# Fitting a nanobody to a Kyrpidia glutaredoxin domain

This site on a glutaredoxin domain-containing protein from Kyrpidia poses a mixed chemical problem. Its loops and short strands offer aromatic rings, methionines, a lysine and exposed backbone, so a binder has to cover greasy surface while satisfying the polar groups alongside it.

The target: MSYSVAVKDERPRVTLYTSSFCGKCRFAREFLNRLGIPFEEVPVYTPGVVEELLSRTGMMAAPTLRVGQDYVTGYDPGRFTLALIKNGWIEDKEDD

The starting nanobody: QVQLQESGGGSVQAGGSLTLSCAASGYTFSSYMMGWFRQAPGKENEGVAAINLRIGEITYADSVKGRFTISRDNAKDTVYLRMNSLKPEDTAIYYCASFYDDEESNGLLFYWGQGTQVTVSS

Folding the sequences together gives this model.
């Protein structure tokens, strides 16, 4: 009963959409791991993912990062960082 | 606009062979990768084999090495997957995909077919 608080993480889920044969997917994984960001890795060929990525980004690409409702197509550490800041996973460096 | 058509699926007894084909049309880029992915019931989608059409480099999943061979027919924009020594765990829907590194997206862009069923009975 008193141990349920940890389940309610306020931060949106992080999903990395990947594929076999995808060299840049390794860079995306390493980026998230270095920052200590927990994430789910989902193959792009997963049936519901195809419709999701086409409707939200206009393309089927790996890697694609989803943070909450924000999508970053391709490996772009600057845009990854911005999406993570917006969604409360890392601090804007204006803070101490 | 890229269209991929798989064929050659079917049912076979364990130890048998099948050859899958994938014909590509509507190419609008200098794409250089084609490959096969499979989805088995209750399992994650996995890459099976891929070939770089520009340089001929081939990659296989460990689970199929020595049993499956990917090849191509450059004159027809077609790749093949010859599957030998088939096992029940090879049962899956097999998808052909065409993909390439895209500088604008900084990642792999994919097009794929509808899939073809392969069923291996013991």
């Amino acid at each position: 009963m008193s141990y349920s608080v940890a389940v309610k993480d306020e931060r949106p889920r992080v999903t990395l959409y990947t594929s076999s044969f995808c060299g840049k997917c390794r860079f995306a994984r390493e980026f998230l791991n270095r920052l200590g960001i927990p994430f789910e890795e989902v193959p792009v060929y997963t049936p519901g993912v195809v419709e999701e990525l086409l409707s939200r980004t206009g393309m089927m690409a790996a890697p694609t990062l989803r943070v909450g409702q924000d999508y970053v197509t391709g490996y772009d550490p600057g845009r990854f960082t911005l999406a993570l800041i917006k969604n409360g996973w890392i601090e804007d460096k204006e803070d101490d | 606009q890229v269209q991929l058509q798989e064929s050659g699926g079917g049912s076979v007894q364990a130890g048998g062979s099948l050859t899958l084909s994938c014909a590509a049309s509507g190419y609008t880029f200098s794409s250089y990768m084609m490959g096969w992915f499979r989805q088995a019931p209750g399992k994650e989608n996995e890459g099976v084999a891929a070939i770089n059409l520009r340089i001929g480099e081939i990659t296989y999943a460990d689970s199929v090495k020595g049993r499956f061979t990917i090849s191509r027919d450059n004159a027809k924009d077609t790749v093949y997957l010859r599957m030998n020594s088939l096992k029940p765990e090879d049962t899956a829907i097999y998808y052909c995909a065409s993909f390439y590194d895209d500088e604008e997206s900084n990642g792999l862009l994919f097009y794929w077919g509808q899939g073809t069923q392969v069923t291996v009975s013991s």

Numbering runs sequentially along each chain, without an antibody scheme. All structures and binding effects here are computed, not measured. Each mutant is built on, and compared with, the current lead.

## CDR3 and the CDR2 edge

The binder's Ser105 grazes the target's Met59, Thr73, Gly74 and Tyr75, while its Phe110 packs against Ser19, Tyr45, Met60 and Ala62 and shares a backbone hydrogen bond with Met60. Does S105G/F110G undermine the starting design? Yes, predicted binding weakens. No reliable pose emerges, perhaps because glycines remove packing and loosen the loop.

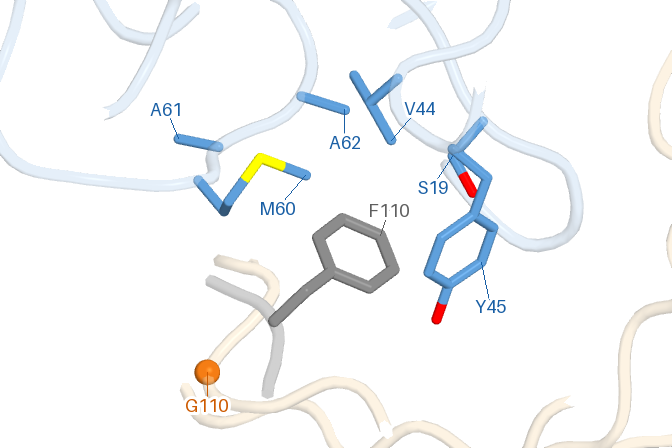
F110G, laid onto the earlier pose near the target's Tyr45 and Met60, with the old side chain gray, the new one orange and target residues blue. The close-ups each come from a single predicted structure, whose polar contacts are dashed; the text goes by what most predictions agree on, which may be fewer bonds.

The binder's Gly107 lightly touches the target's Lys24, Ala62, Pro63 and Gly74. What's the verdict on G107E? Strongly unfavourable, with much weaker predicted binding. The complex cannot be placed confidently; a long, charged side chain probably has too little room here.

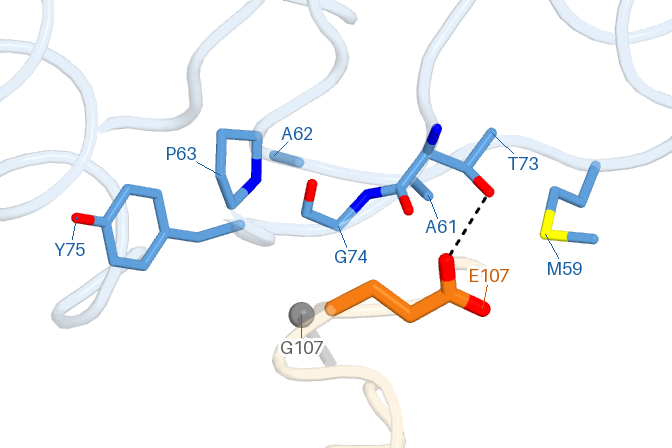
G107E beside the target's Ala62, Pro63 and Gly74.

In CDR2, Ala50 rests against the target's Phe21. Is A50P tolerated? No, predicted affinity drops. The pose is uncertain, and proline, which has no backbone NH, may disturb the binder's strand.

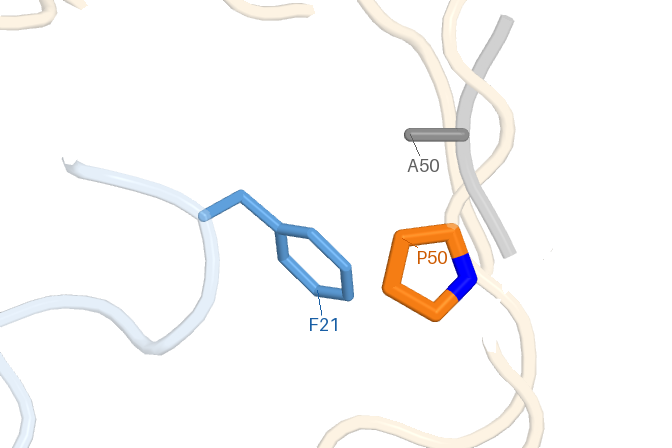
A50P beside the target's Phe21.

Back at the binder's Gly107, near the target's Ala62 and Pro63, does G107P favour or disfavour binding? It is predicted to disfavour it. There is no dependable pose, and proline may force an unsuitable bend on the loop.

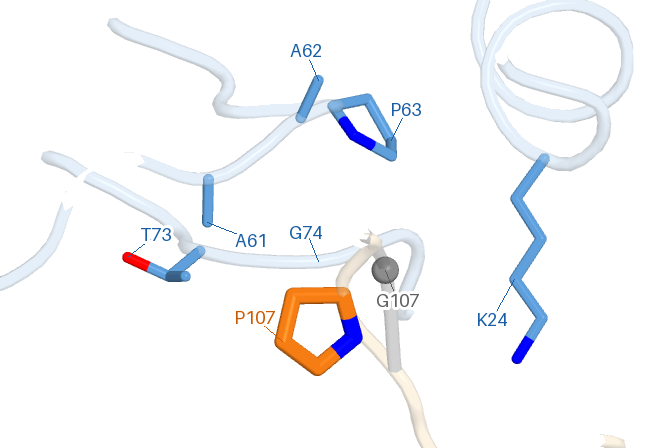
G107P near the target's Lys24, Ala62 and Pro63.

The binder's Ser105 only skims the target's surface around Met59 and Thr73. Does S105L outperform the current lead? Yes, it is predicted to bind better and becomes the lead. Leucine packs against Met59, Thr73 and Gly74, probably covering surface that serine is too short to reach, although the binder's Leu109 loses touch with the target's Ala61.

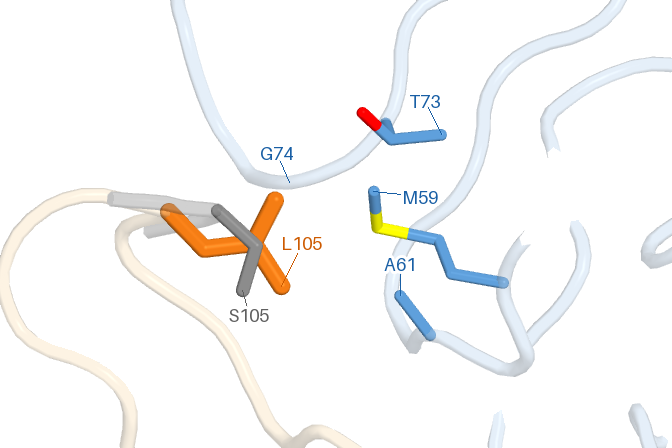
S105L with the target's Met59, Thr73 and Gly74.

The binder's Asn106 hydrogen-bonds to the target's Lys24 and Tyr75 backbone; its Leu108 packs on Cys22 and bonds backbone to backbone with Ala62. Does N106F/L108D undermine this arrangement? Yes, computed binding falls, and no convincing pose remains. Losing the amide or putting charge against the cysteine could each be responsible.

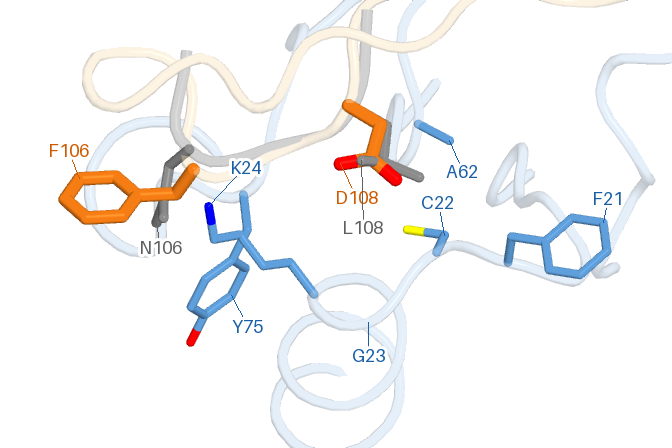
N106F/L108D among the target's Cys22, Lys24 and Tyr75.

The binder's Gly107 sits by the target's Ala62, and its Phe110 reaches Tyr45 and Met60. What's the verdict on G107S/F110V? Unfavourable, with weaker predicted binding. Without a trustworthy pose, this mutant alone cannot separate the added hydroxyl from the missing ring.

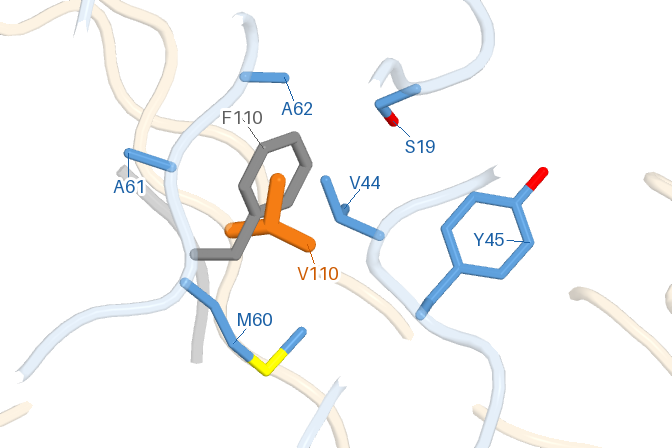
F110V near the target's Tyr45, Met60 and Ala62.

At those same two contacts, is G107L/F110R tolerated? No, predicted affinity falls sharply. The placement is unreliable; leucine may crowd the loop, and arginine brings charge to a largely nonpolar patch.

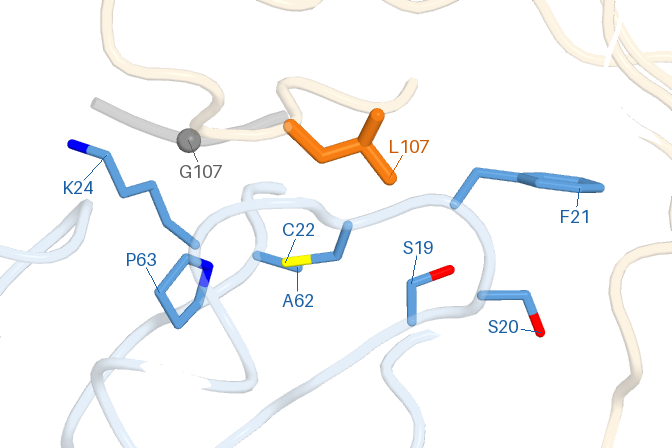
G107L near the target's Cys22, Ala62 and Pro63.

The binder's Leu105 covers the target's Met59, Thr73 and Gly74. Does L105M favour or disfavour binding? Neither, by prediction, so leucine stays. Methionine packs on the target's Ala61 and Thr73 instead, suggesting that either medium-sized hydrophobic side chain can serve.

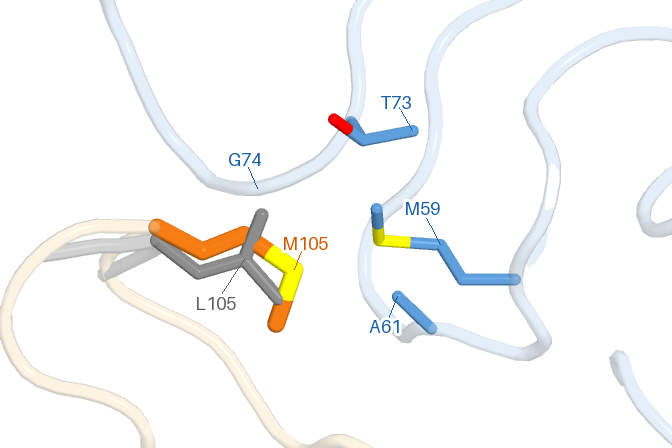
L105M with the target's Met59, Ala61 and Thr73.

The binder's Gly107 still brushes the target's Lys24, Ala62 and Pro63, with Phe110 against Tyr45 and Met60. Does G107A/F110V outperform the current lead? Yes, predicted binding improves, and both substitutions carry forward.

Alanine lightly touches the target's Ala61, Ala62, Pro63 and Gly74, while valine keeps only the packing and backbone bond with Met60. The binder's Leu109 shifts from Met59 to Ala61, and its Leu105 leaves Gly74. This mutant differs from G107S/F110V only by a hydroxyl, so position 107 appears to prefer a small nonpolar group to a polar one.

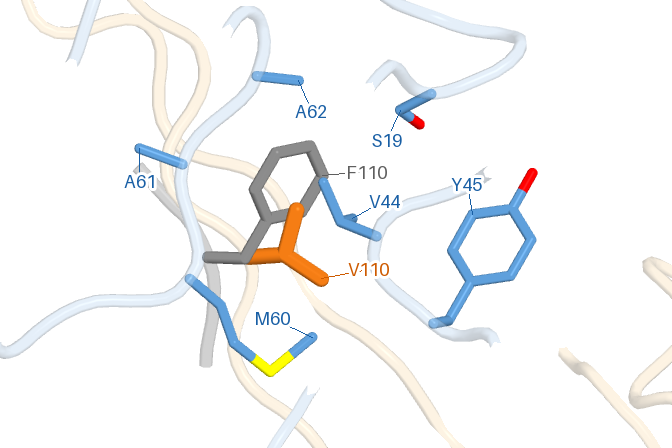
F110V beside the target's Met60 and Ala62.

The binder's Leu109 now packs on the target's Ala61. Does L109F undermine the current lead? Yes, predicted binding is far weaker. The ring touches both Met59 and Ala61, so the contacts do not explain the loss; its bulk may strain the loop.

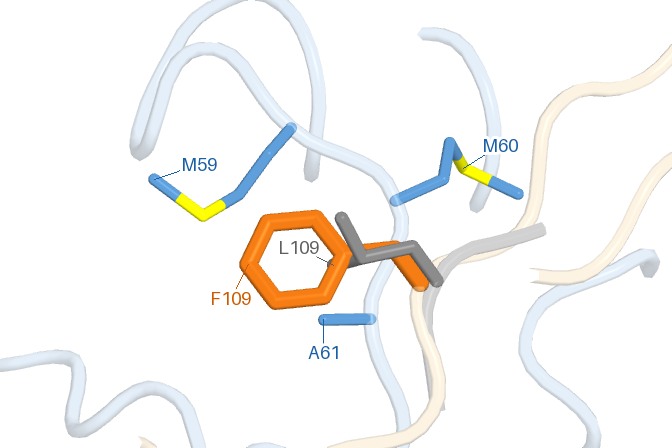
L109F beside the target's Met59 and Ala61.

## Around the target's Phe21 and Met60

The binder's Phe99 packs against the target's Phe21. What's the verdict on F99V? Unfavourable: predicted binding weakens. Valine makes no steady contact and is probably too short to reach the ring. The binder's Val110 also stops packing on the target's Met60, though Leu109 gains Met59 and Trp112 gains Val50.

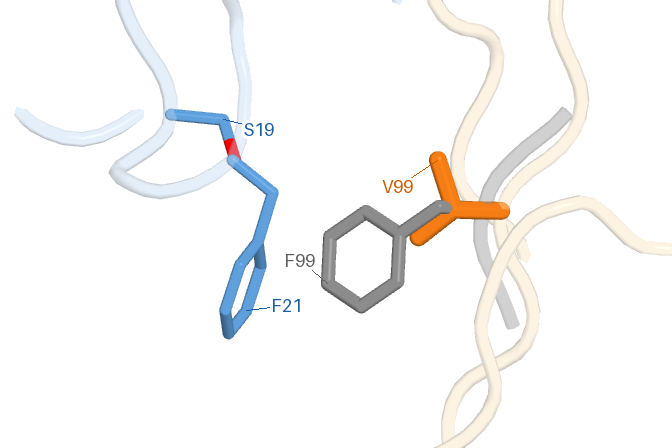
F99V near the target's Ser19 and Phe21.

Ile55 in CDR2 has no lasting contact with the target. Is I55T tolerated? Yes, predicted affinity is about the same, and the lead stays. Threonine makes no steady contact either, which likely explains the indifference.

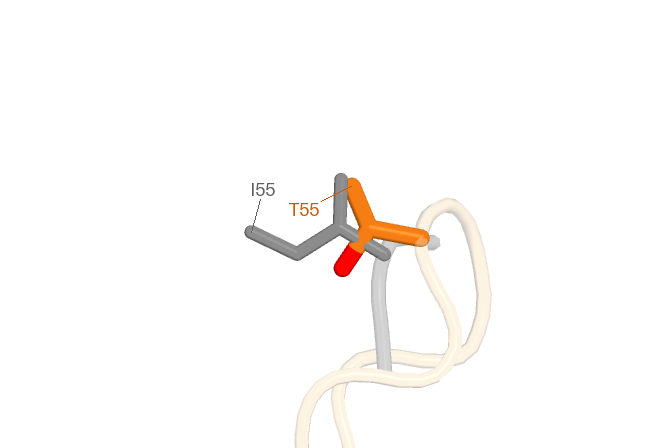
I55T, with no target residue close enough to draw.

The binder's Arg54 also lacks a steady contact, while its Val110 holds the target's Met60. Does R54Y/V110F favour or disfavour binding? It is predicted to disfavour it. Tyr54 finds no partner, while Phe110 keeps the backbone bond and packs on the target's Ser19, Val44, Met60, Ala61 and Ala62. These contacts leave the loss unexplained.

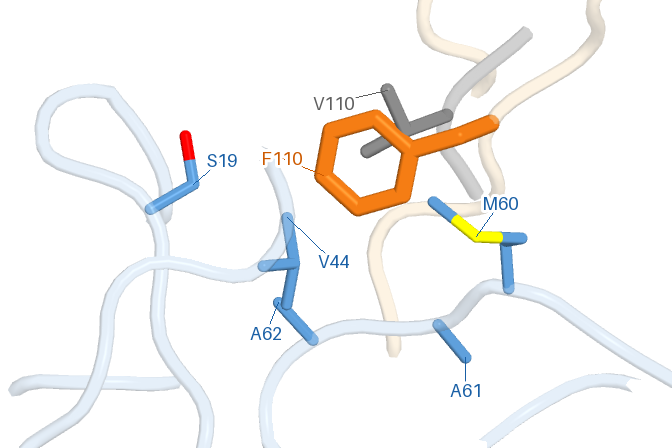
V110F among the target's Ser19, Val44, Met60 and Ala62.

The binder's Tyr32 grazes the target's Phe21, and its Phe99 packs against it. Does Y32L/F99I outperform the current lead? No, it is predicted to underperform badly. Leu32 loses contact, although Ile99 still reaches Phe21 and the binder's Trp112 gains the target's Val50. Phe21 may prefer aromatic neighbours, but the two effects cannot be separated.

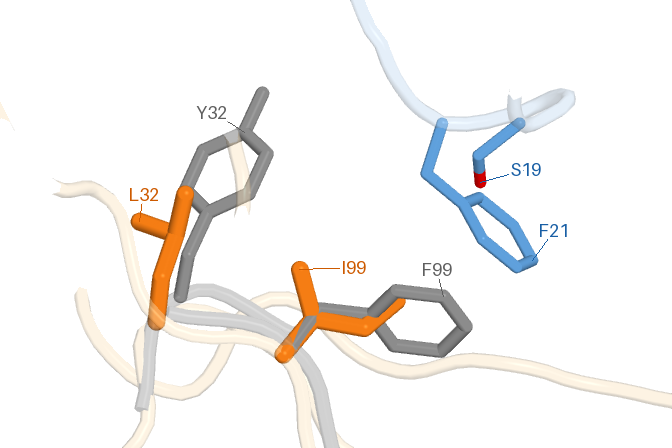
Y32L/F99I near the target's Ser19 and Phe21.

The binder's Phe99 meets the target's Phe21, and its Ala107 lies close to Ala62 and Pro63. Does F99W/A107Y undermine that fit? Yes, computed binding is much weaker, with no credible pose. Tyrosine is the likelier cause, since every mutant with a large residue at 107 has fared poorly.

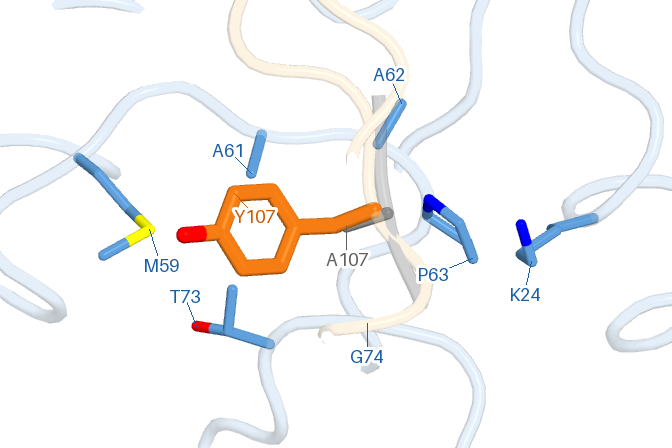
A107Y near the target's Ala62, Pro63 and Gly74.

The binder's Leu109 and Val110 pack on the target's Ala61 and Met60, respectively. What's the verdict on L109V/V110F? Favourable: predicted binding improves, making this the lead.

Val109 only brushes the target's Met60 and Ala61, while Phe110 keeps the backbone bond and spreads from Ser19 and Val44 to Ala62. Elsewhere, the binder's Glu44 meets the target's Pro43, its Gly47 hydrogen-bonds to Ser20, and its Thr59 gains contact with Phe21 as its Met33 loses it. Since V110F also appears in a weaker mutant, the ring may benefit from a smaller neighbour, though neither substitution is tested alone.

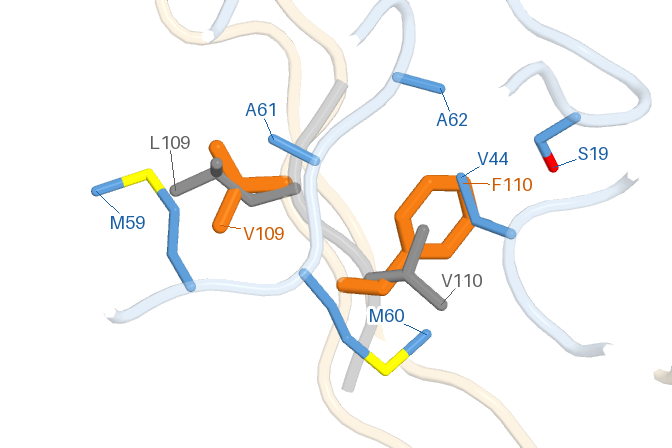
L109V/V110F with the target's Ser19, Val44, Met60 and Ala61.

The binder's Phe99 still rests on the target's Phe21. Is F99W by itself tolerated? Yes, predicted affinity even improves, and the substitution is kept. Tryptophan packs on Phe21, and the binder's Asp101 gains a salt bridge with the target's Lys24, although Phe110 stops packing on Val44 and Met60. The broader ring may cover Phe21 better and reposition the loop.

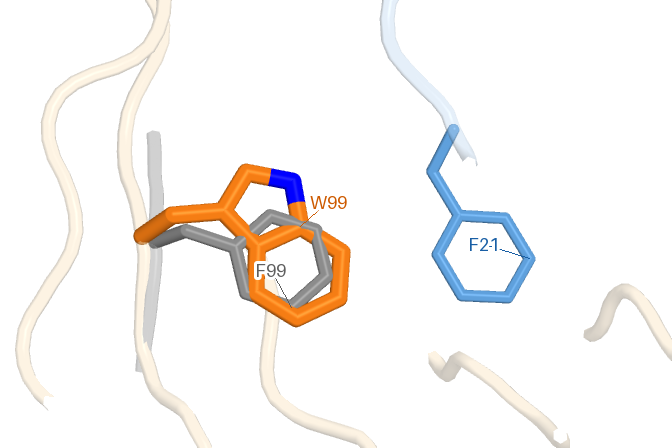
F99W beside the target's Phe21.

## The whole interface

The best design carries F99W/S105L/G107A/L109V, with Phe110 restored. It has a confidently modelled interface and is predicted to bind far better than the start.

Its sequence: QVQLQESGGGSVQAGGSLTLSCAASGYTFSSYMMGWFRQAPGKENEGVAAINLRIGEITYADSVKGRFTISRDNAKDTVYLRMNSLKPEDTAIYYCASWYDDEELNALVFYWGQGTQVTVSS

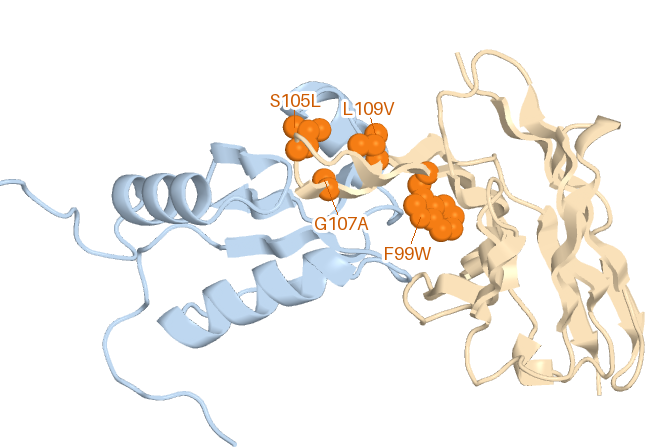
The final complex, with the target pale blue, the binder pale orange and side chains that differ from the start as orange spheres.

The predictions favour a CDR3 that hydrogen-bonds along the target's backbone: binder Asn106 to Tyr75, Leu108 to Ala62 and Phe110 to Met60. Around these bonds they favour a medium hydrophobic side chain at binder position 105, alanine at 107, and compact valine at 109 paired with phenylalanine at 110. Leucine at 108 covers the target's Cys22.

The target's Phe21 appears to want an aromatic partner at binder position 99, ideally tryptophan, with the binder's Phe37, Ala50 and Thr59 alongside. Binder Tyr95 and Trp112 cover the target's Tyr45, and Asp101 pairs with its Lys24.

The predictions argue against bulk, charge or a hydroxyl at binder position 107, phenylalanine at 109, small aliphatic residues at 99, and proline at 50 or 107. Glycine or arginine at 110 and the N106F/L108D pair also look unpromising, though that evidence comes only from double mutants.